Single changes to a minibinder against a Tremella mesenterica CoA-binding protein

The target is the CoA-binding domain-containing protein from Tremella mesenterica.

Target sequence: MSTQSDMLNPAMKSFILAPRFAVIGRILSDPTRFDNKVLRFYLSHSLPVTPIKPQSSPQTPSQISEETIEGLSVLSDIAQLGDITNTAISVIIRPDVGVPMIKRLFTGENQPWGVWFQPGAENEELDKFVKENKLEDKVIYGGPCILRS

Starting binder sequence: SPSGESEEEIAEEVERLIRRFRRLLAELNRLIRELEEEPSEEIRERIERLIEEMKRVARRAKRRGNPEQRRRVRRLVRALILASFRYEDVKERQ

Computed backbone of the complex, before any changes:
């Protein structure tokens, strides 16, 4: 049987139709790294996108939002995004950081438009969470890469 | 380079770019359907060149367009992305 995260599934179609996007990455500023390339995917298609570099500790004052990447202000916390229901989120960060963050988002009052975990950002915990909560229509994982060609 | 272009001249150029993008998108969809019926490296190469040309057209239209035109371009770019996803799916099945 084909996997539920195979090509051109309904979640991928819905994802790209979002009014705006966010990219969660570790560095985001280095053009040789995958997280920057995903950010540049949105920029190359002239789509509105916000880079997010989460911190591992709740030291909010030290999160300094003065950083810019590609002329975009960088957020330090996904909670700083407004209007999450209209935001589709690309995740390119270690699963032990990204997966709990997204799980918390889905248990909140407002759910994101969609979430795309790029290869390397997912784990068994995510797979279990998606299946148990029937989120296959909103969460893309298991291999598909937004950078196609 | 024409300096001193009026807002009207710029808007007309952007409308021409949008029309060109729509024609290219229609051609792209036709080529993808043809590839789906019969594998062809020549058609794959044409599709890839067409996608890159469409990106260039969209970038110019976005840079020069007014807010309403830029919204239309963004919608068309989403159609391009979805067509690109379909193309990748067709390639993998072959």
């Amino acid at each position: 049987m084909s996997t539920q995260s195979d090509m051109l599934n309904p979640a991928m179609k819905s994802f790209i139709l979002a009014p705006r996007f966010a990219v969660i990455g570790r560095i985001l500023s280095d053009p040789t790294r995958f997280d920057n390339k995903v950010l540049r995917f949105y920029l190359s298609h002239s789509l509105p996108v916000t880079p997010i570099k989460p911190q591992s500790s709740p030291q909010t004052p030290s999160q300094i939002s003065e950083e810019t990447i590609e002329g975009l202000s960088v957020l330090s916390d996904i909670a700083q995004l407004g209007d999450i229901t209209n935001t589709a989120i690309s995740v390119i960060i270690r699963p032990d950081v990204g997966v709990p963050m997204i799980k918390r988002l889905f248990t909140g009052e407002n759910q994101p438009w969609g979430v795309w975990f790029q290869p390397g950002a997912e784990n068994e915990e995510l797979d279990k969470f998606v299946k148990e909560n029937k989120l296959e229509d909103k969460v893309i994982y298991g291999g598909p890469c937004i950078l196609r060609s | 380079s024409p300096s001193g272009e009026s807002e009207e001249e710029i808007a007309e150029e952007v409308e021409r770019l949008i029309r060109r993008f729509r024609r290219l998108l229609a051609e792209l969809n036709r080529l993808i359907r043809e590839l789906e019926e019969e594998p062809s490296e020549e058609i794959r190469e044409r599709i890839e060149r067409l996608i890159e040309e469409m990106k260039r057209v969209a970038r110019r239209a976005k840079r020069r367009g007014n807010p309403e035109q830029r919204r239309r371009v963004r919608r068309l770019v989403r159609a391009l992305i979805l067509a690109s996803f379909r193309y990748e799916d067709v390639k993998e099945r072959q």

All structures and effects described here come from comparing computed interfaces, and none is measured.

Carrying R78K, the first candidate forms a complex predicted to be far more stable than that of the starting design. In the binder's third helix, Arg78 lies against target Ile16 and Leu17 and hydrogen-bonds to the backbone of Ile16 and Ala18. Lys78 keeps that packing, adds Leu47 and bonds to the backbone of Leu17 and Ala18. Its compact amine may suit these backbone carbonyls better than a broad guanidinium does. This candidate becomes the reference.

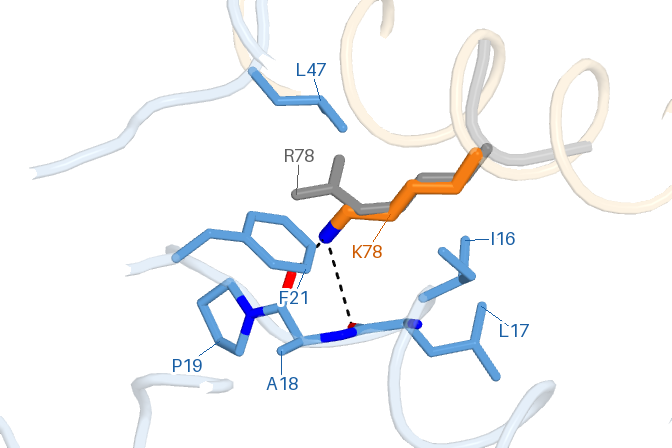
R78K with target Ile16, Leu17, Ala18 and Leu47, showing the old side chain in gray, the new one in orange and the target in blue. Only one of the repeated predictions is pictured each time, with dashes for its possible hydrogen bonds; the description keeps to bonds found in a majority of the models.

With R59E, the binder is predicted to bind as before. Arg59, in the second helix, only grazes target Ser44 and Ser46, and Glu59 grazes Ser46, which probably leaves charge little to act on. The reference stands.

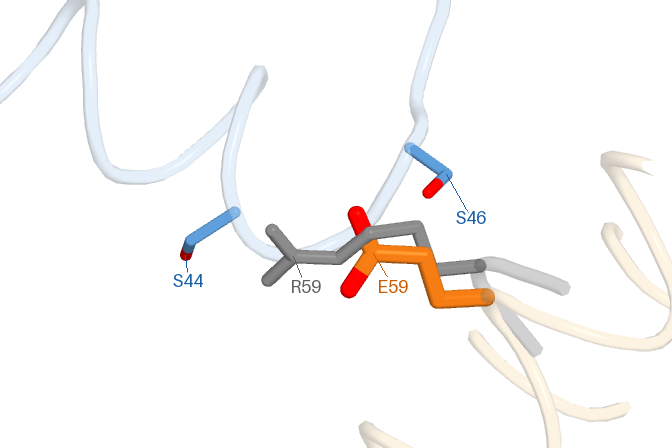
R59E with target Ser44 and Ser46.

R93E is predicted to enhance affinity. At the end of the third helix, Arg93 brushes target Thr3 and Ser5, whereas Glu93 rests on Met7. Binder Asp89 also gains a hydrogen bond to the backbone of target Leu8, so the benefit may be indirect. The change is kept.

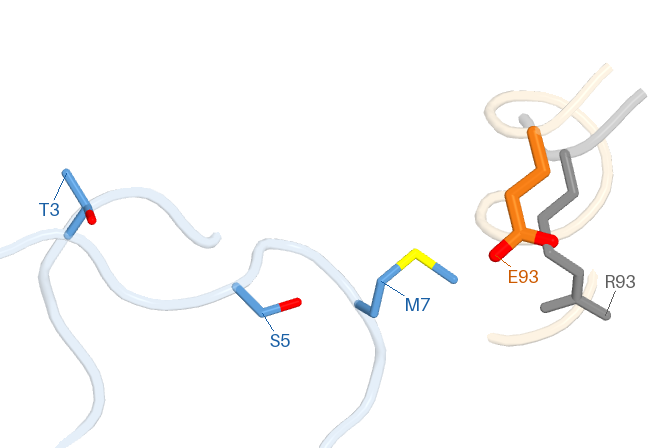
R93E with target Thr3, Ser5 and Met7.

The next change is R74Y, and the computed outcome is an improvement. Arg74, in the third helix, contacts target Pro48, while Tyr74 covers both Leu47 and Pro48. A flat aromatic ring plausibly suits this nonpolar stretch of loop. The candidate becomes the reference.

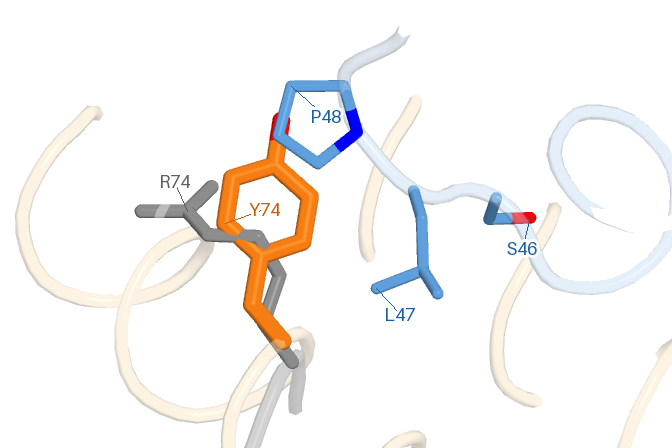
R74Y with target Ser46, Leu47 and Pro48.

For R59K, the model gives unaltered binding. Lysine, like arginine, makes only glancing contact with target Ser46, so this similar side chain offers nothing new. Arg59 stays.

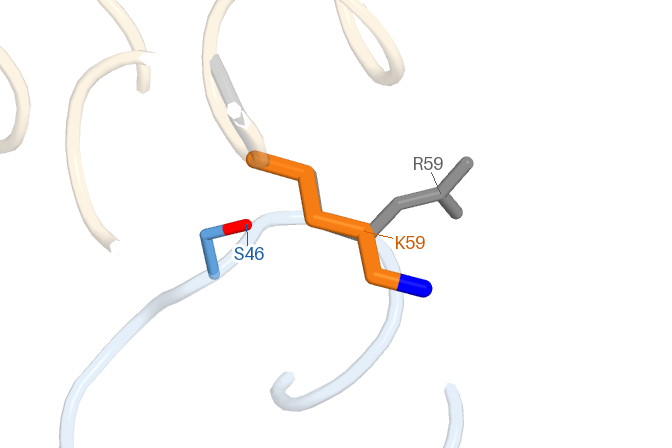
R59K with target Ser46.

Carrying S1N, the modelled complex appears as stable as the reference. Neither serine nor asparagine makes lasting contact with the target from the binder's N-terminal loop, and the change is not kept.

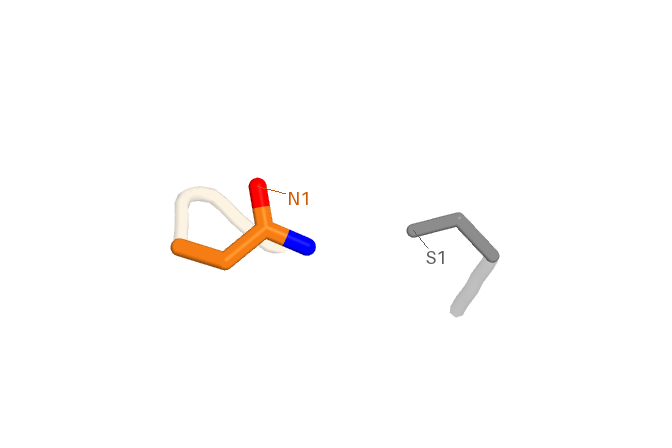
S1N, with the old binder overlaid on the new pose and no target residue near enough to draw.

With K55L, the binder is expected to bind less readily. Both side chains lean on target His45 from the second helix, so the contacts do not explain the decline. Lysine's length or charged tip may matter, and Lys55 is retained.

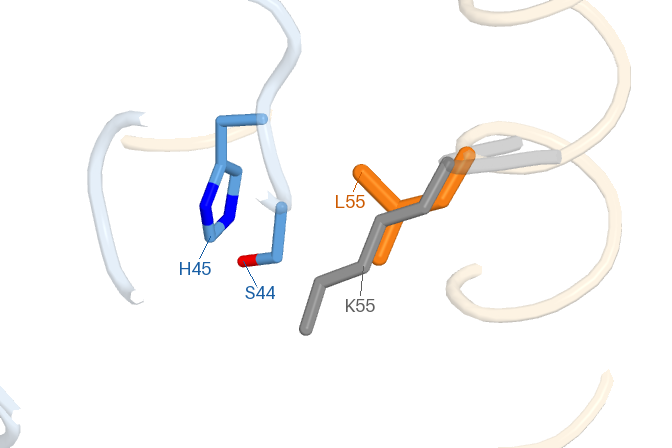
K55L with target Ser44 and His45.

F85Y is predicted to be neutral for affinity. Phe85, in the third helix, sits among target Leu8, Met12, Ile16, Trp116 and Arg148. Tyr85 keeps these neighbours and adds hydrogen bonds with the backbone of Ile146 and with Arg148. The cost of taking a hydroxyl out of water may offset the new bonds. Phe85 stays.

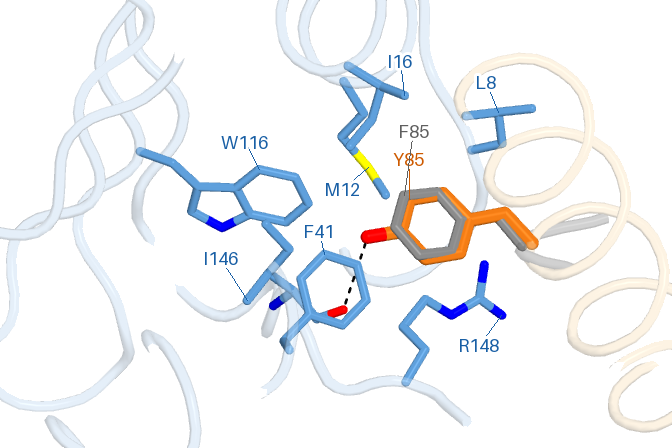
F85Y with target Leu8, Met12, Ile16, Trp116, Ile146 and Arg148.

The change L82M brings a decline in predicted binding. Leu82, in the third helix, lies against target Lys13 and Ile16. Met82 also reaches Leu17, but binder Tyr74 and Lys78 both lose contact with target Leu47. The longer side chain may shift how the helix sits, and it is dropped.

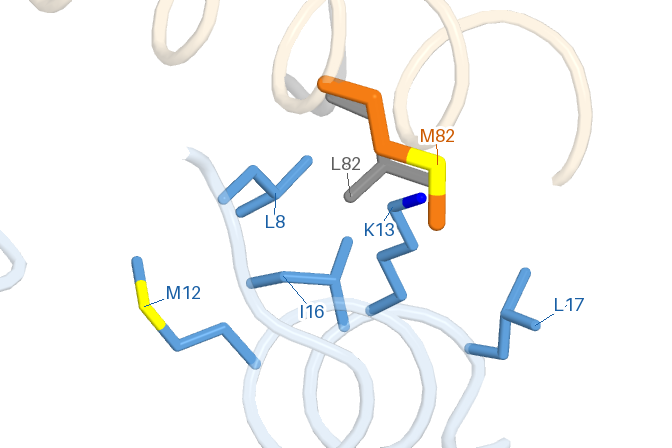
L82M with target Lys13, Ile16 and Leu17.

For D89Y, the model gives severely impaired binding. Asp89, late in the third helix, touches target Met7, hydrogen-bonds to the backbone of Leu8 and forms a salt bridge with Arg148. Tyr89 gives all this up for contact with Asp6, and binder Phe85 loses Arg148. A new salt bridge from binder Glu92 to Arg148 apparently cannot replace a short carboxylate that engages both target loops. Asp89 is retained.

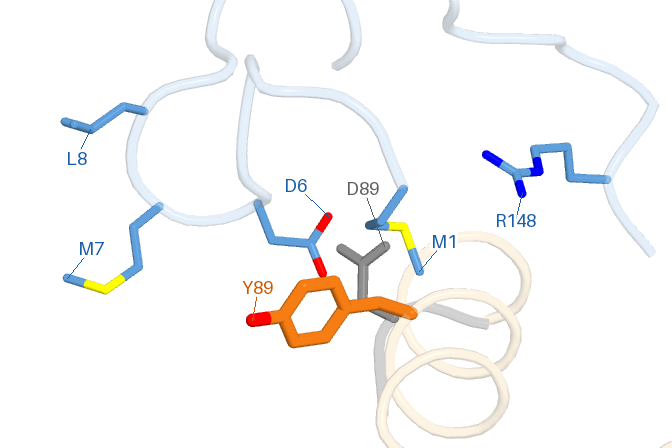
D89Y with target Asp6, Met7, Leu8 and Arg148.

Carrying V77A, the modelled complex appears more stable than the reference. Val77, in the third helix, contacts target His45 and Leu47, while Ala77 touches only Leu47. Binder Arg59 gains a backbone-mediated hydrogen bond with target Ser46. The smaller side chain may let the binder settle more comfortably against this loop, and alanine also favors helices. The candidate becomes the reference.

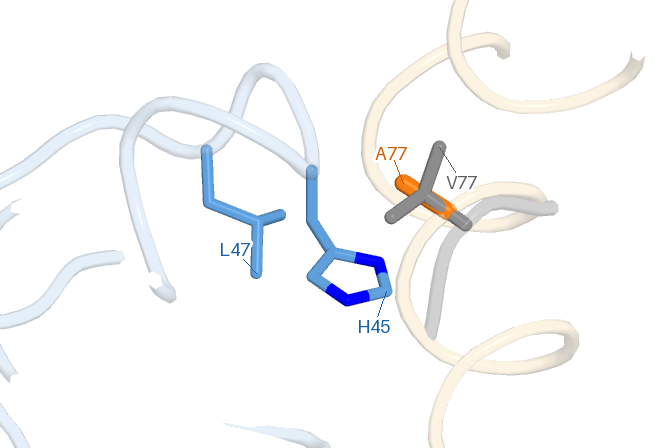
V77A with target His45 and Leu47.

With L82Y, the binder is predicted to bind less readily. Leu82 now contacts target Lys13, Ile16 and Leu17, and Tyr82 keeps these while hydrogen-bonding to the Lys13 backbone. Binder Lys55 picks up target Ser44, but Asp89 loses its bond to Leu8. As with methionine, a longer side chain seems to disturb contacts elsewhere along the helix. Leu82 stays.

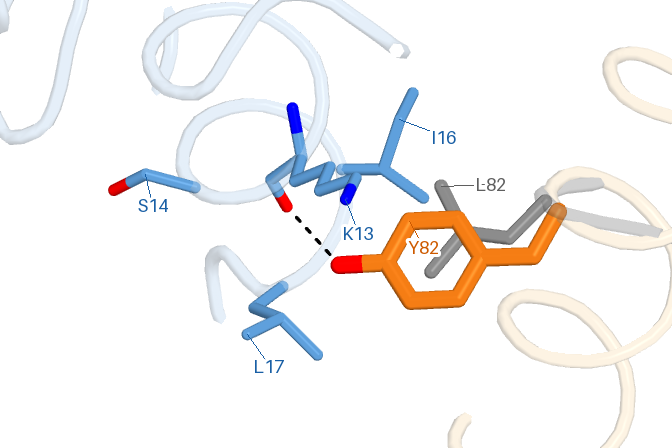
L82Y with target Lys13, Ile16 and Leu17.

Y74M is predicted to reduce affinity. Met74 holds target Pro48 but not Leu47, as arginine did earlier. Binder Ala77 also loses Leu47 and Leu82 loses Leu17, although Ile81 gains Leu47 and Lys62 bonds to the backbone of target Ser46. The comparison suggests that the ring's breadth matters more than nonpolar character alone. Tyr74 is retained.

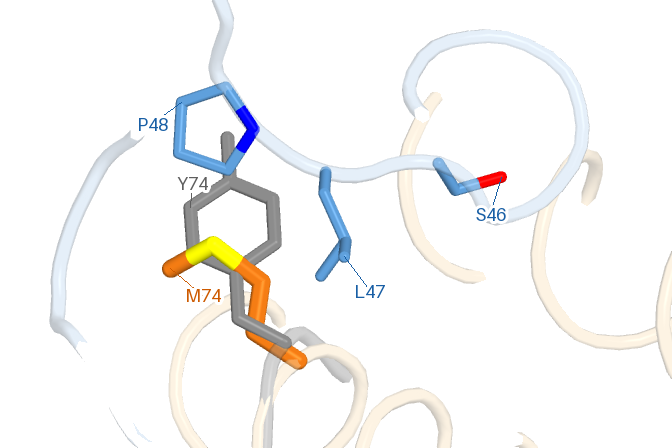
Y74M with target Ser46, Leu47 and Pro48.

The change R86M leaves computed binding where it was. In the third helix, Arg86 skims target Leu8, and Met86 meets it more fully. This added nonpolar contact seems too peripheral to matter, and the reference stands.

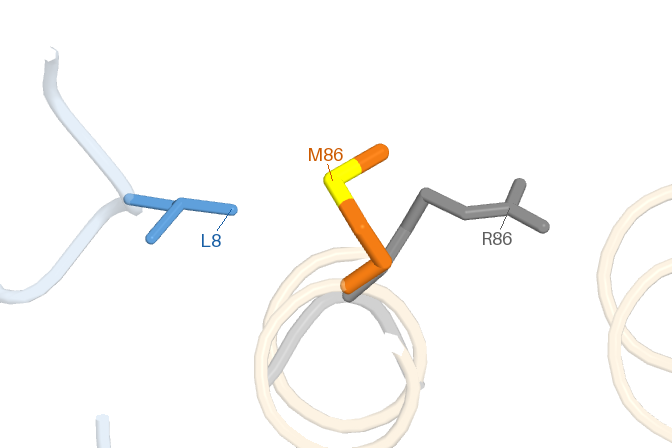
R86M with target Leu8.

For E93L, the model gives unaltered binding. Glu93 has no persistent target contact in the current reference, while Leu93 rests on Met7. Since leucine does about as well as glutamate, the earlier gain here may owe more to removing arginine than to adding an acid. Glu93 stays.

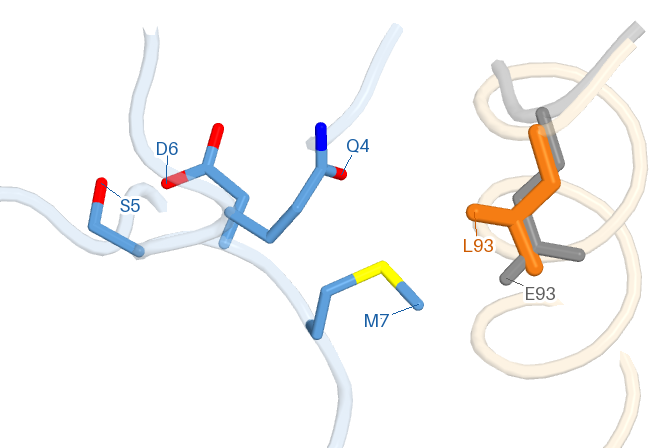
E93L with target Ser5, Asp6 and Met7.

Carrying L80Y, the modelled complex appears far less stable than the reference. Leu80, in the third helix, only brushes target His45, whereas Tyr80 presses against it. Binder Lys55 loses His45, Ala77 loses Leu47 and Phe85 loses Met12, although Ile81 gains Leu47. The ring probably crowds His45 and displaces the helix. The change is dropped.

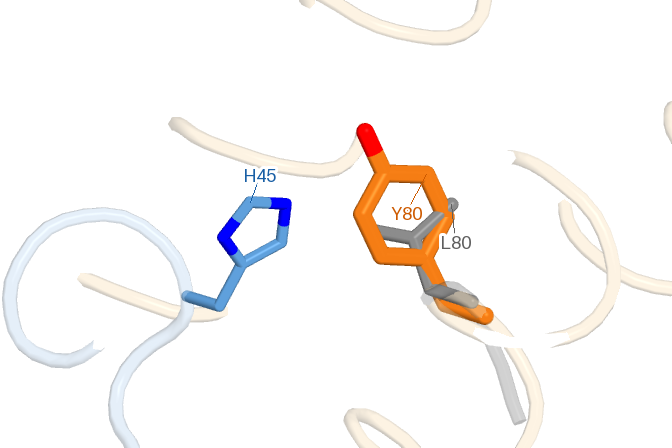
L80Y with target His45.

The best design overall combines R78K, R93E, R74Y and V77A. It is predicted to bind far better than the starting design, and its interface is modelled with confidence.

Final binder sequence: SPSGESEEEIAEEVERLIRRFRRLLAELNRLIRELEEEPSEEIRERIERLIEEMKRVARRAKRRGNPEQRRRVYRLAKALILASFRYEDVKEEQ

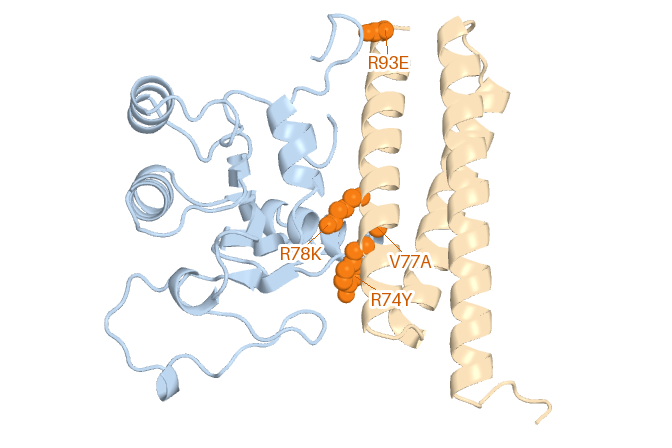
The final complex, with the target in pale blue, the binder in pale orange and the side chains that differ from the start as orange spheres.

Against this target, the predictions favor one helix carrying most of the interface, with nonpolar packing secured by hydrogen bonds to the target's backbone. On the binder, they favor an aromatic ring at 74 over target Leu47 and Pro48, a small residue at 77, lysine at 78 to reach the Ala18 backbone, and aspartate at 89 to engage the Leu8 backbone. Between these, Ile81, which is never varied, contacts target Ile16, Phe41 and His45. Leucine is preferred at 82, and either phenylalanine or tyrosine serves at 85, among target Leu8, Met12, Ile16 and Trp116. From the second helix, lysine at 55 is favored over leucine beside His45.

Positions 1, 59 and 86 tolerate the substitutions tried, and 93 does better with glutamate or leucine than with arginine. The predictions argue against tyrosine at 80 or 89, longer side chains at 82, and removing the ring at 74. A new local contact is not enough in these models, especially when it costs the binder established contacts elsewhere.